The starting design is an 88-residue minibinder that lays its first helix and first strand against a universal stress protein from Neisseriaceae.

Target sequence: MYKHLVVAVDGSMSSLNALQHAASLALQSNSELTLVNVANPTEYMTLAPEFLQHESYEEAAIANSNQVLQEAVAAAKAAGVTNVKTHLLIAVKGAKDMAQELVNYADQQGADLIVMGTHGRGGLMHLLMGSFAETVMRQSHLPLLVIRSQTDEFE

Starting binder sequence: SDEEKEKKIDDLFLEKQKKIIKIGKELGAEGVLIKREGESNAIVNIILKGNTPNQKATKSMIISIFDDEMKLKEKAEKVIDELLEELN

A model of the two together, with the target as the first chain:
């Protein structure tokens, strides 16, 4: 059915669960699977005063993004997907900007499905998928597959 | 203005999408696939996980920005009942 799936990953269990569902769909249809992390360097500016230099925040965000993507690739390959790609996006204006960059990228690449979880990790180092997911839902012209968060089970 | 009308329609879609995701979760759905269809509707697939890790079932329904919460729940319950029969 779908030929090119874009999965938003952020290292959370919610995004990992979403990735597992996307991998299952890709195997059924021999689809291209692209794993995307959207890094926001400004999220690191609230950690400590010693990170006042912009390039240092960007390096931290990129390093984290590469780790998230590496782990996501490993998970996709463990599920049996051989046609997997990664992409890093940088967005500096908060969750709405990050979601817009994802939607724009998916459109530009000819994706026909966006896959995401309902929630990301909490805290300063990760997106709050609630705001991000809400903005993707508002902005996307593509079908959206939203997968429940396992953390919702613990109330 | 046309821009104000479009924003109001987008807000209504967002409201209904959030509600159907919440309803689906409350009824035990593993996930929800949503695609806007036309100016006031969306096609919604509810995904249930079966008794084995690889067993899944999905079925579609149409929702409208004009559906109230009771109508959305009624539609979701019908789909989930049908999916449970398929998984048995």
């Amino acid at each position: 059915m779908y030929k090119h799936l874009v999965v938003a990953v952020d290292g959370s269990m919610s995004s990992l669960n979403a990735l597992q569902h996307a991998a299952s769909l890709a195997l059924q249809s021999n689809s291209e699977l692209t794993l995307v992390n959207v890094a926001n360097p400004t999220e690191y500016m609230t950690l400590a005063p010693e990170f006042l230099q912009h390039e240092s925040y960007e390096e931290a965000a990129i390093a984290n993004s590469n780790q998230v993507l590496q782990e996501a690739v490993a998970a996709a390959k463990a599920a049996g997907v051989t046609n997997v790609k990664t992409h890093l996006l940088i967005a500096v204006k908060g969750a709405k900007d990050m979601a817009q960059e994802l939607v724009n990228y998916a459109d530009q690449q000819g994706a026909d499905l966006i896959v995401m979880g309902t929630h990301g990790r909490g805290g300063l180092m990760h997106l709050l998928m609630g705001s991000f997911a809400e903005t993707v839902m508002r902005q996307s012209h593509l079908p959206l597959l939203v997968i429940r968060s396992q953390t919702d089970e613990f109330e | 203005s046309d821009e104000e009308k479009e924003k109001k329609i987008d807000d209504l879609f967002l409201e209904k999408q959030k509600k159907i995701i919440k309803i689906g979760k409350e009824l035990g759905a593993e996930g929800v696939l949503i695609k806007r269809e036309g100016e006031s509707n969306a096609i919604v697939n509810i995904i249930l996980k079966g008794n084995t890790p690889n067993q899944k079932a999905t079925k579609s329904m149409i929702i409208s920005i004009f559906d109230d919460e009771m109508k959305l729940k009624e539609k979701a319950e019908k789909v989930i009942d049908e999916l449970l029969e398929e998984l048995n």

The strand pairs with the target through backbone hydrogen bonds from binder E30, V32 and I34 to target R148, V146 and L144. Along the helix, binder L14 and I21 rest against target M137, while binder D11, K18 and K25 form salt bridges with target R138, E134 and D152. All structures and binding effects here are computed and would need experiments to confirm them. Each variant is made from the best design so far, called the parent.

The first variant combines D11E, Q17V, I21Q and G31A. In the parent, D11 pairs with target R138, Q17 grazes target M137, I21 covers target M137 and V146, and G31 lightly meets target V146 and I147. The predicted effect is a looser hold on the target, and the mutations are dropped. The variant cannot be placed reliably. A polar glutamine on a hydrophobic patch is a plausible cause, but any of the four changes could contribute.

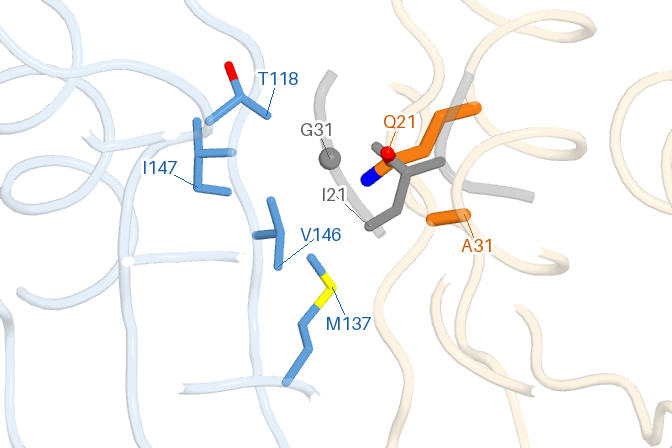
I21Q and G31A overlaid on the parent's pose, with old side chains gray, new ones orange, and target T118, M137, V146 and I147 blue. Each close-up shows one of several predicted models, with close polar atoms joined by dashes; the description keeps to bonds found in a majority of the models.

L12E puts a charge on a helix position that has no lasting contact with the target. Compared with the parent, it is predicted to preserve affinity. The glutamate finds no partner either, and although binder A29 gains a backbone hydrogen bond to target R148, the parent is retained.

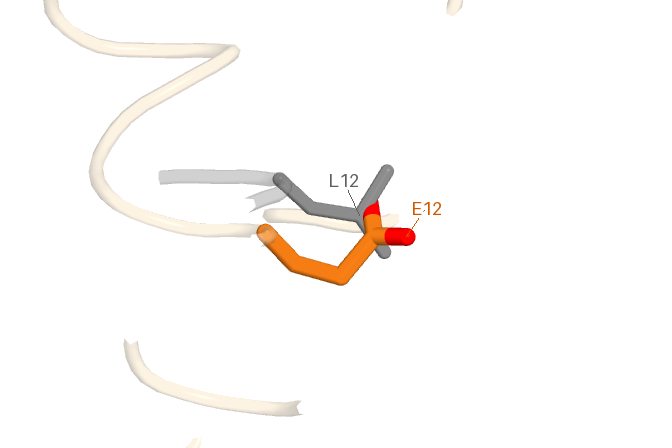
L12E, with no target residue near enough to be drawn.

K25P replaces the helix lysine that leans on target D152 and pairs with its charge. The binder ends up binding far better in the prediction, and this variant becomes the parent. Proline sits against target R148, and binder L33 gains contact with target L113. The salt bridge appears dispensable, perhaps because an uncharged side chain is a better neighbor for the positive arginine.

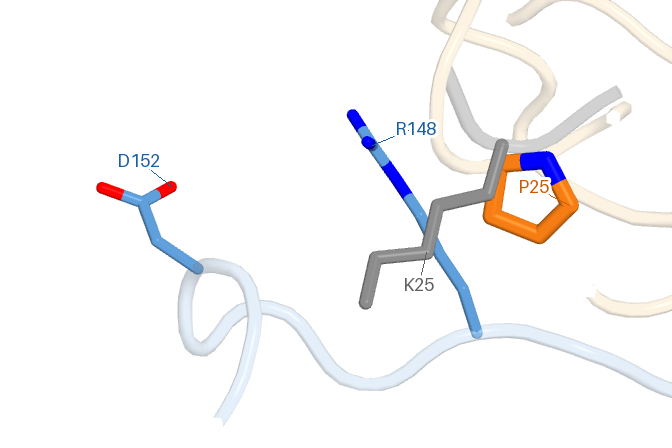
K25P beside target R148 and D152.

D10E lengthens, by one methylene group, a helix side chain that makes no persistent target contact. Introducing it increases predicted affinity, and it is carried forward with P25. The glutamate hydrogen bonds to target H141, suggesting that the extra reach brings its carboxylate within range of a partner. Meanwhile, binder L14 gains contact with target R138, and binder L33 loses target L113.

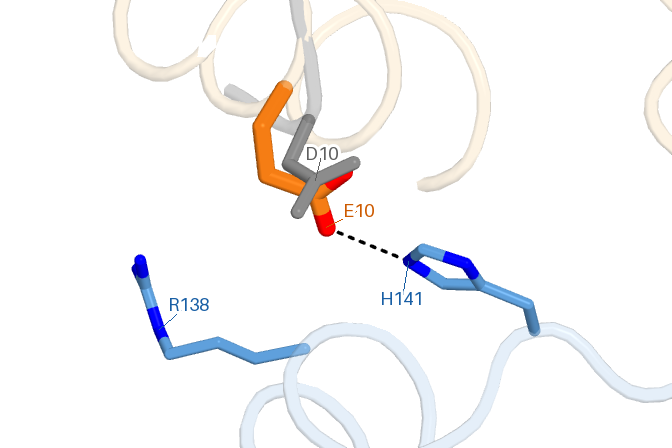
D10E with target R138 and H141.

Q17M changes a helix glutamine that only brushes target M137. The modelled hold becomes much looser, so the parent stands. Methionine does settle against target M137, and binder L33 meets target P143, but binder E30 loses its hydrogen bond to target N17. These small differences do not readily explain so large a loss.

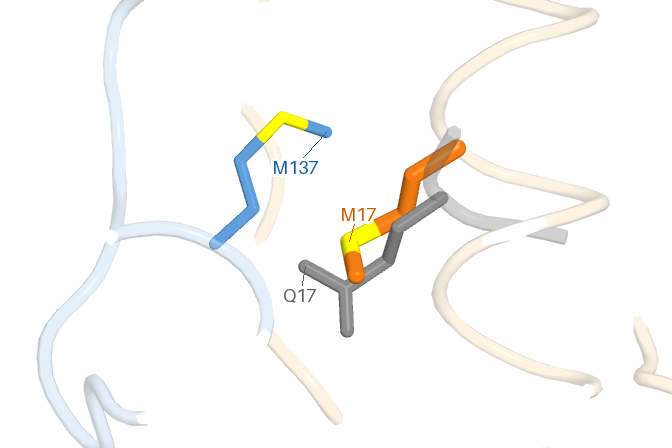
Q17M next to target M137.

E30R reverses the charge of a strand residue that hydrogen bonds to target N17 and H21, lies against that histidine, and pairs its backbone with target R148. Relative to the parent, it is predicted to reduce affinity sharply and is discarded. No dependable bound arrangement emerges. Arginine cannot accept hydrogen bonds as a carboxylate does, and it may also be repelled by target R148.

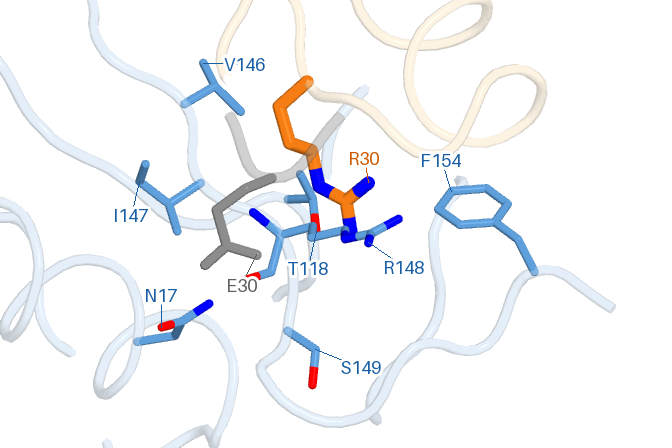
E30R overlaid on the parent's pose, near target N17, I147 and R148.

I21S shrinks a helix residue that, in this parent, nestles among target M129, M137 and V146. The binder is expected to bind far worse, and isoleucine stays. The variant's position on the target is uncertain, but a small polar serine probably leaves this hydrophobic patch poorly covered. That reading also fits the earlier variant containing I21Q.

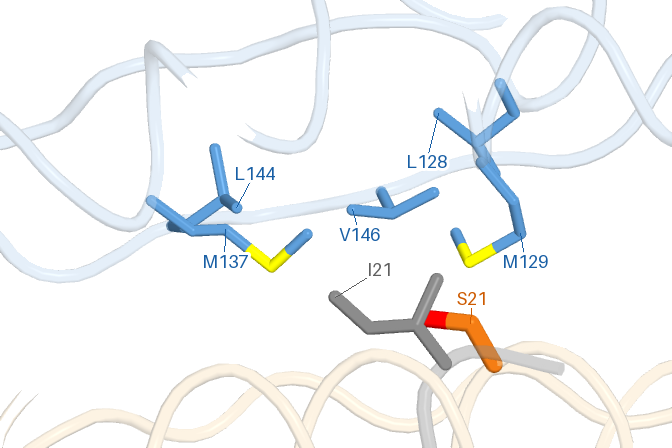
I21S on the parent's pose, among target L128, M129, M137, L144 and V146.

K18R keeps the positive charge of a helix lysine that pairs with target E134 and lies along target M137. Introducing it greatly decreases computed affinity, and it is not kept. Arginine retains the salt bridge, but the methionine contact disappears and the binder shifts. Its broad guanidinium group may fit poorly where the slimmer lysine lay, so conserving charge need not conserve an interface.

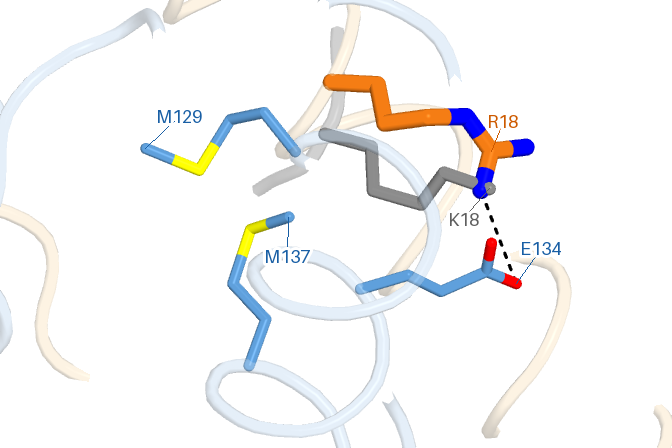
K18R with target M129, E134 and M137.

K56S shortens a lysine on the third strand that skims target H21 and S24. The predicted hold is neither tighter nor looser, and the parent is unchanged. Serine makes no lasting target contact, while binder L33 picks up target L113. The lysine's glancing contacts seem to contribute little.

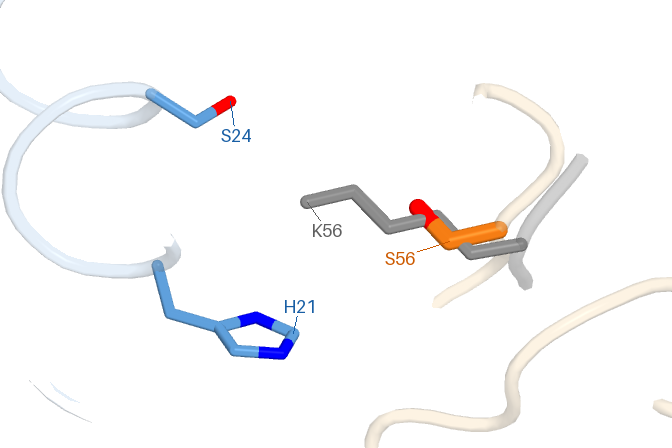
K56S near target H21 and S24.

P25K restores the original lysine in place of a proline that now touches target R148 only lightly. Compared with the parent, it is predicted to reduce affinity greatly, so proline remains. The lysine lies against target L128 without recovering its old salt bridge, while binder L14 loses target R138 and binder I21 loses target M129. The exchange has now gone both ways, and both results suggest that lysine suits this site poorly.

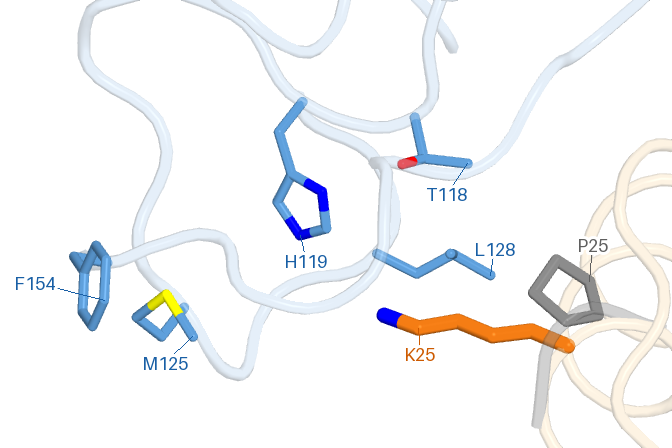
P25K among target T118, H119, M125, L128 and F154.

The next variant combines E10A, G31A, V32I and I80F. In the parent, E10 hydrogen bonds to target H141, G31 grazes target V146 and I147, V32 pairs its backbone with target V146, and I80, on the second helix, has no regular target partner. The binder ends up binding far worse by prediction, with no trustworthy placement, and the set is rejected. Losing the glutamate's bond or crowding the paired strand could each be responsible.

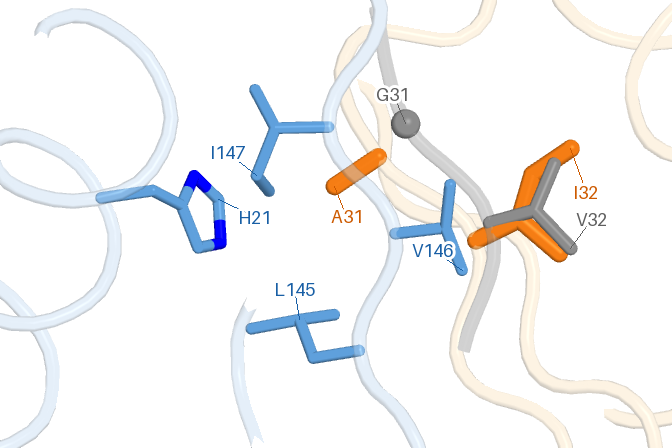
V32I and G31A with target H21, L145, V146 and I147.

E26H replaces a helix glutamate that has no stable contact with the target. Introducing it strongly decreases predicted affinity, and the glutamate is retained. The bound geometry becomes uncertain, and the parent's contacts offer no explanation. Unlike L12E, this mutation shows that a position without a target partner can still be sensitive.

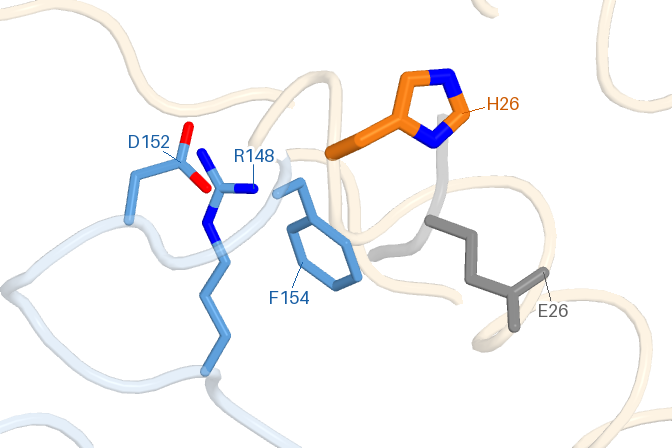
E26H overlaid on the parent's pose, with target R148, D152 and F154.

K18N, E30M, L33K and K56L are made together. Binder K18 engages target E134 and M137, and binder E30 bonds to target N17, H21 and R148. Binder L33 rests on target Y2, L144 and L145, while binder K56 skims target H21 and S24. The computed hold is far looser, and none is adopted. No clear binding mode is found. The set removes charged partners and puts a charge on a hydrophobic surface, both plausible costs that cannot be separated here.

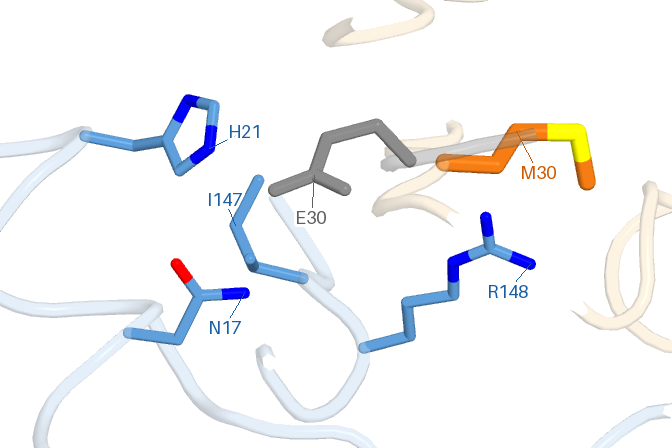
E30M on the parent's pose, beside target N17, H21, I147 and R148.

E30D keeps the negative charge but shortens the strand side chain that reaches target N17 and H21. Against the parent, it is predicted to reduce affinity and is set aside. Aspartate keeps the backbone bond to target R148 but loses both other partners. Together with the larger loss for E30R, this suggests that the site needs a carboxylate with glutamate's reach.

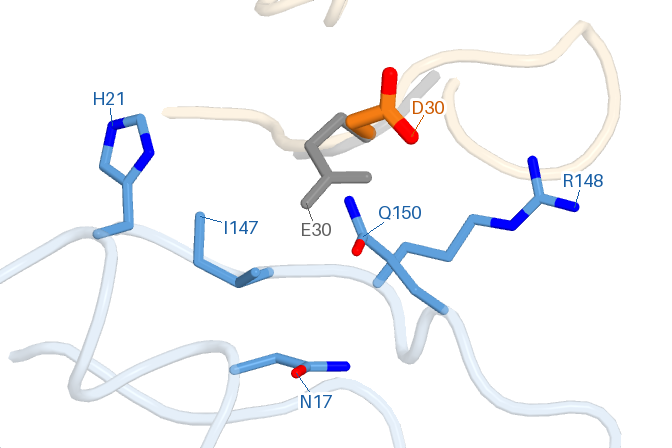
E30D with target N17, H21, I147, R148 and Q150.

V32A trims the strand residue whose backbone bonds to target V146. The binder is expected to bind far worse, so valine stays. The variant has no well-defined place on the target. Alanine has the same backbone groups, but β-branched valine favors an extended strand and may help hold those groups in position for pairing.

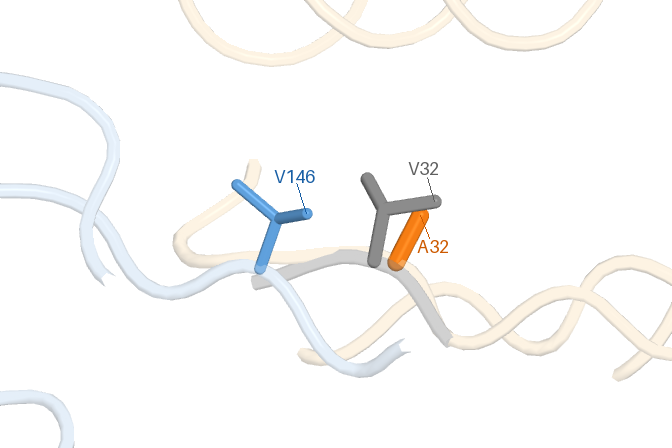
V32A overlaid on the parent's pose, opposite target V146.

Another variant carries K7L, I21R, E26K and A29D. Binder K7 and E26 lack steady target partners, binder I21 contacts target M129, M137 and V146, and binder A29, in a loop, makes a backbone hydrogen bond to target R148. Introducing the four greatly decreases modelled affinity, and the parent stands. The complex cannot be modelled with confidence. Arginine on the hydrophobic patch is a reasonable suspect, although position 26 has also proved sensitive alone.

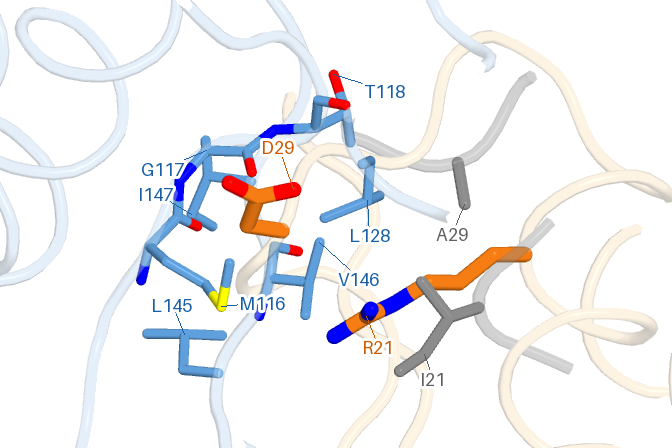
I21R and A29D on the parent's pose, near target T118, L128, V146 and I147.

L33H alters the strand leucine that lies against target Y2, L144 and L145. The predicted hold is much looser, and leucine is kept. No reliable arrangement is available to inspect, but histidine's flat, polar ring is probably a poor match for this largely hydrophobic surface.

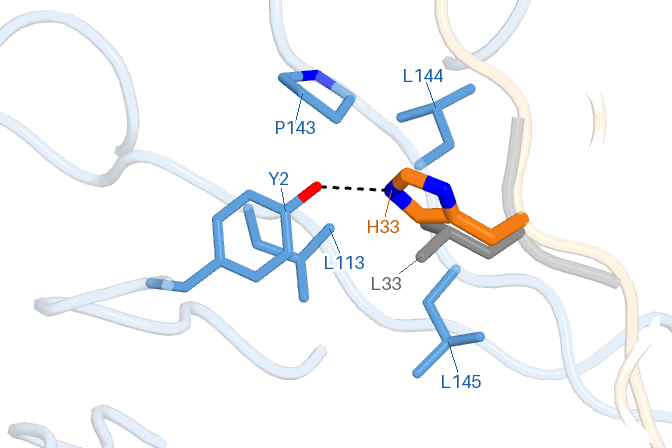
L33H among target Y2, L113, P143, L144 and L145.

K8E, Q17M, P25L and F66K are introduced together. Binder K8, on the first helix, and F66, in a loop, have no lasting target contacts, while binder Q17 and P25 just brush target M137 and R148, respectively. Compared with the parent, the combination is predicted to enhance affinity, and all four are carried forward.

Binder M17 now rests on target M137. Binder L25 lies against target R148 and F154 and makes a backbone hydrogen bond to that arginine, while E8 and K66 stay off the interface. Elsewhere, binder E10 gains contact with target R138. Binder K18 loses its salt bridge to target E134, which now has the like charges of binder D11 and E15 nearby. Binder I21 also loses target M129, and binder E30 loses its bond to target N17. Leucine's added packing may outweigh these costs, but its contribution is not isolated. Q17M was strongly unfavorable alone, so its effect either depends on context or is offset by the other mutations.

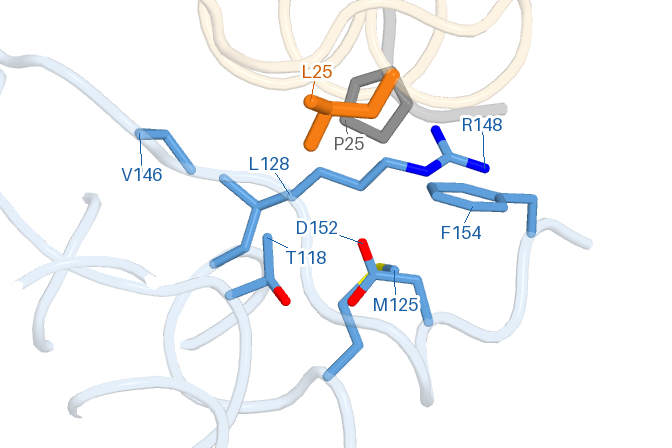
P25L with target L128, V146, R148, D152 and F154.

This variant is the best design overall. It differs from the start by K8E, D10E, Q17M, K25L and F66K, and it is predicted to bind far better, with a confidently modelled interface.

Final binder sequence: SDEEKEKEIEDLFLEKMKKIIKIGLELGAEGVLIKREGESNAIVNIILKGNTPNQKATKSMIISIKDDEMKLKEKAEKVIDELLEELN

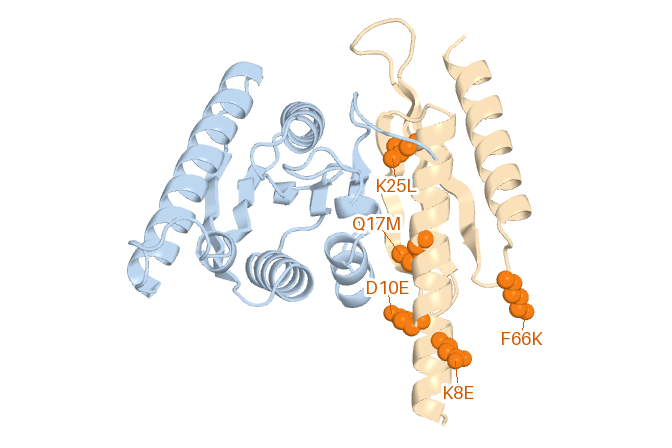
The whole final complex, with the target pale blue, the binder pale orange, and side chains that differ from the start as orange spheres.

The predictions favor a binder whose strand pairs with target L144, V146 and R148. On that strand they prefer glutamate at position 30 to reach target H21, valine at 32, and leucine at 33 against the surface around target L145. On the helix they favor hydrophobic L14 and I21 over target M137 and V146, glutamate at 10 within reach of target H141 or R138, lysine over arginine at 18, and a nonpolar residue at 25 beside target R148. Binder positions 12 and 56 tolerate the changes tried. The predictions argue against polar side chains at 21 or 33, lysine at 25, histidine at 26, a shortened or positive side chain at 30, alanine at 32, and methionine at 17 as a lone change.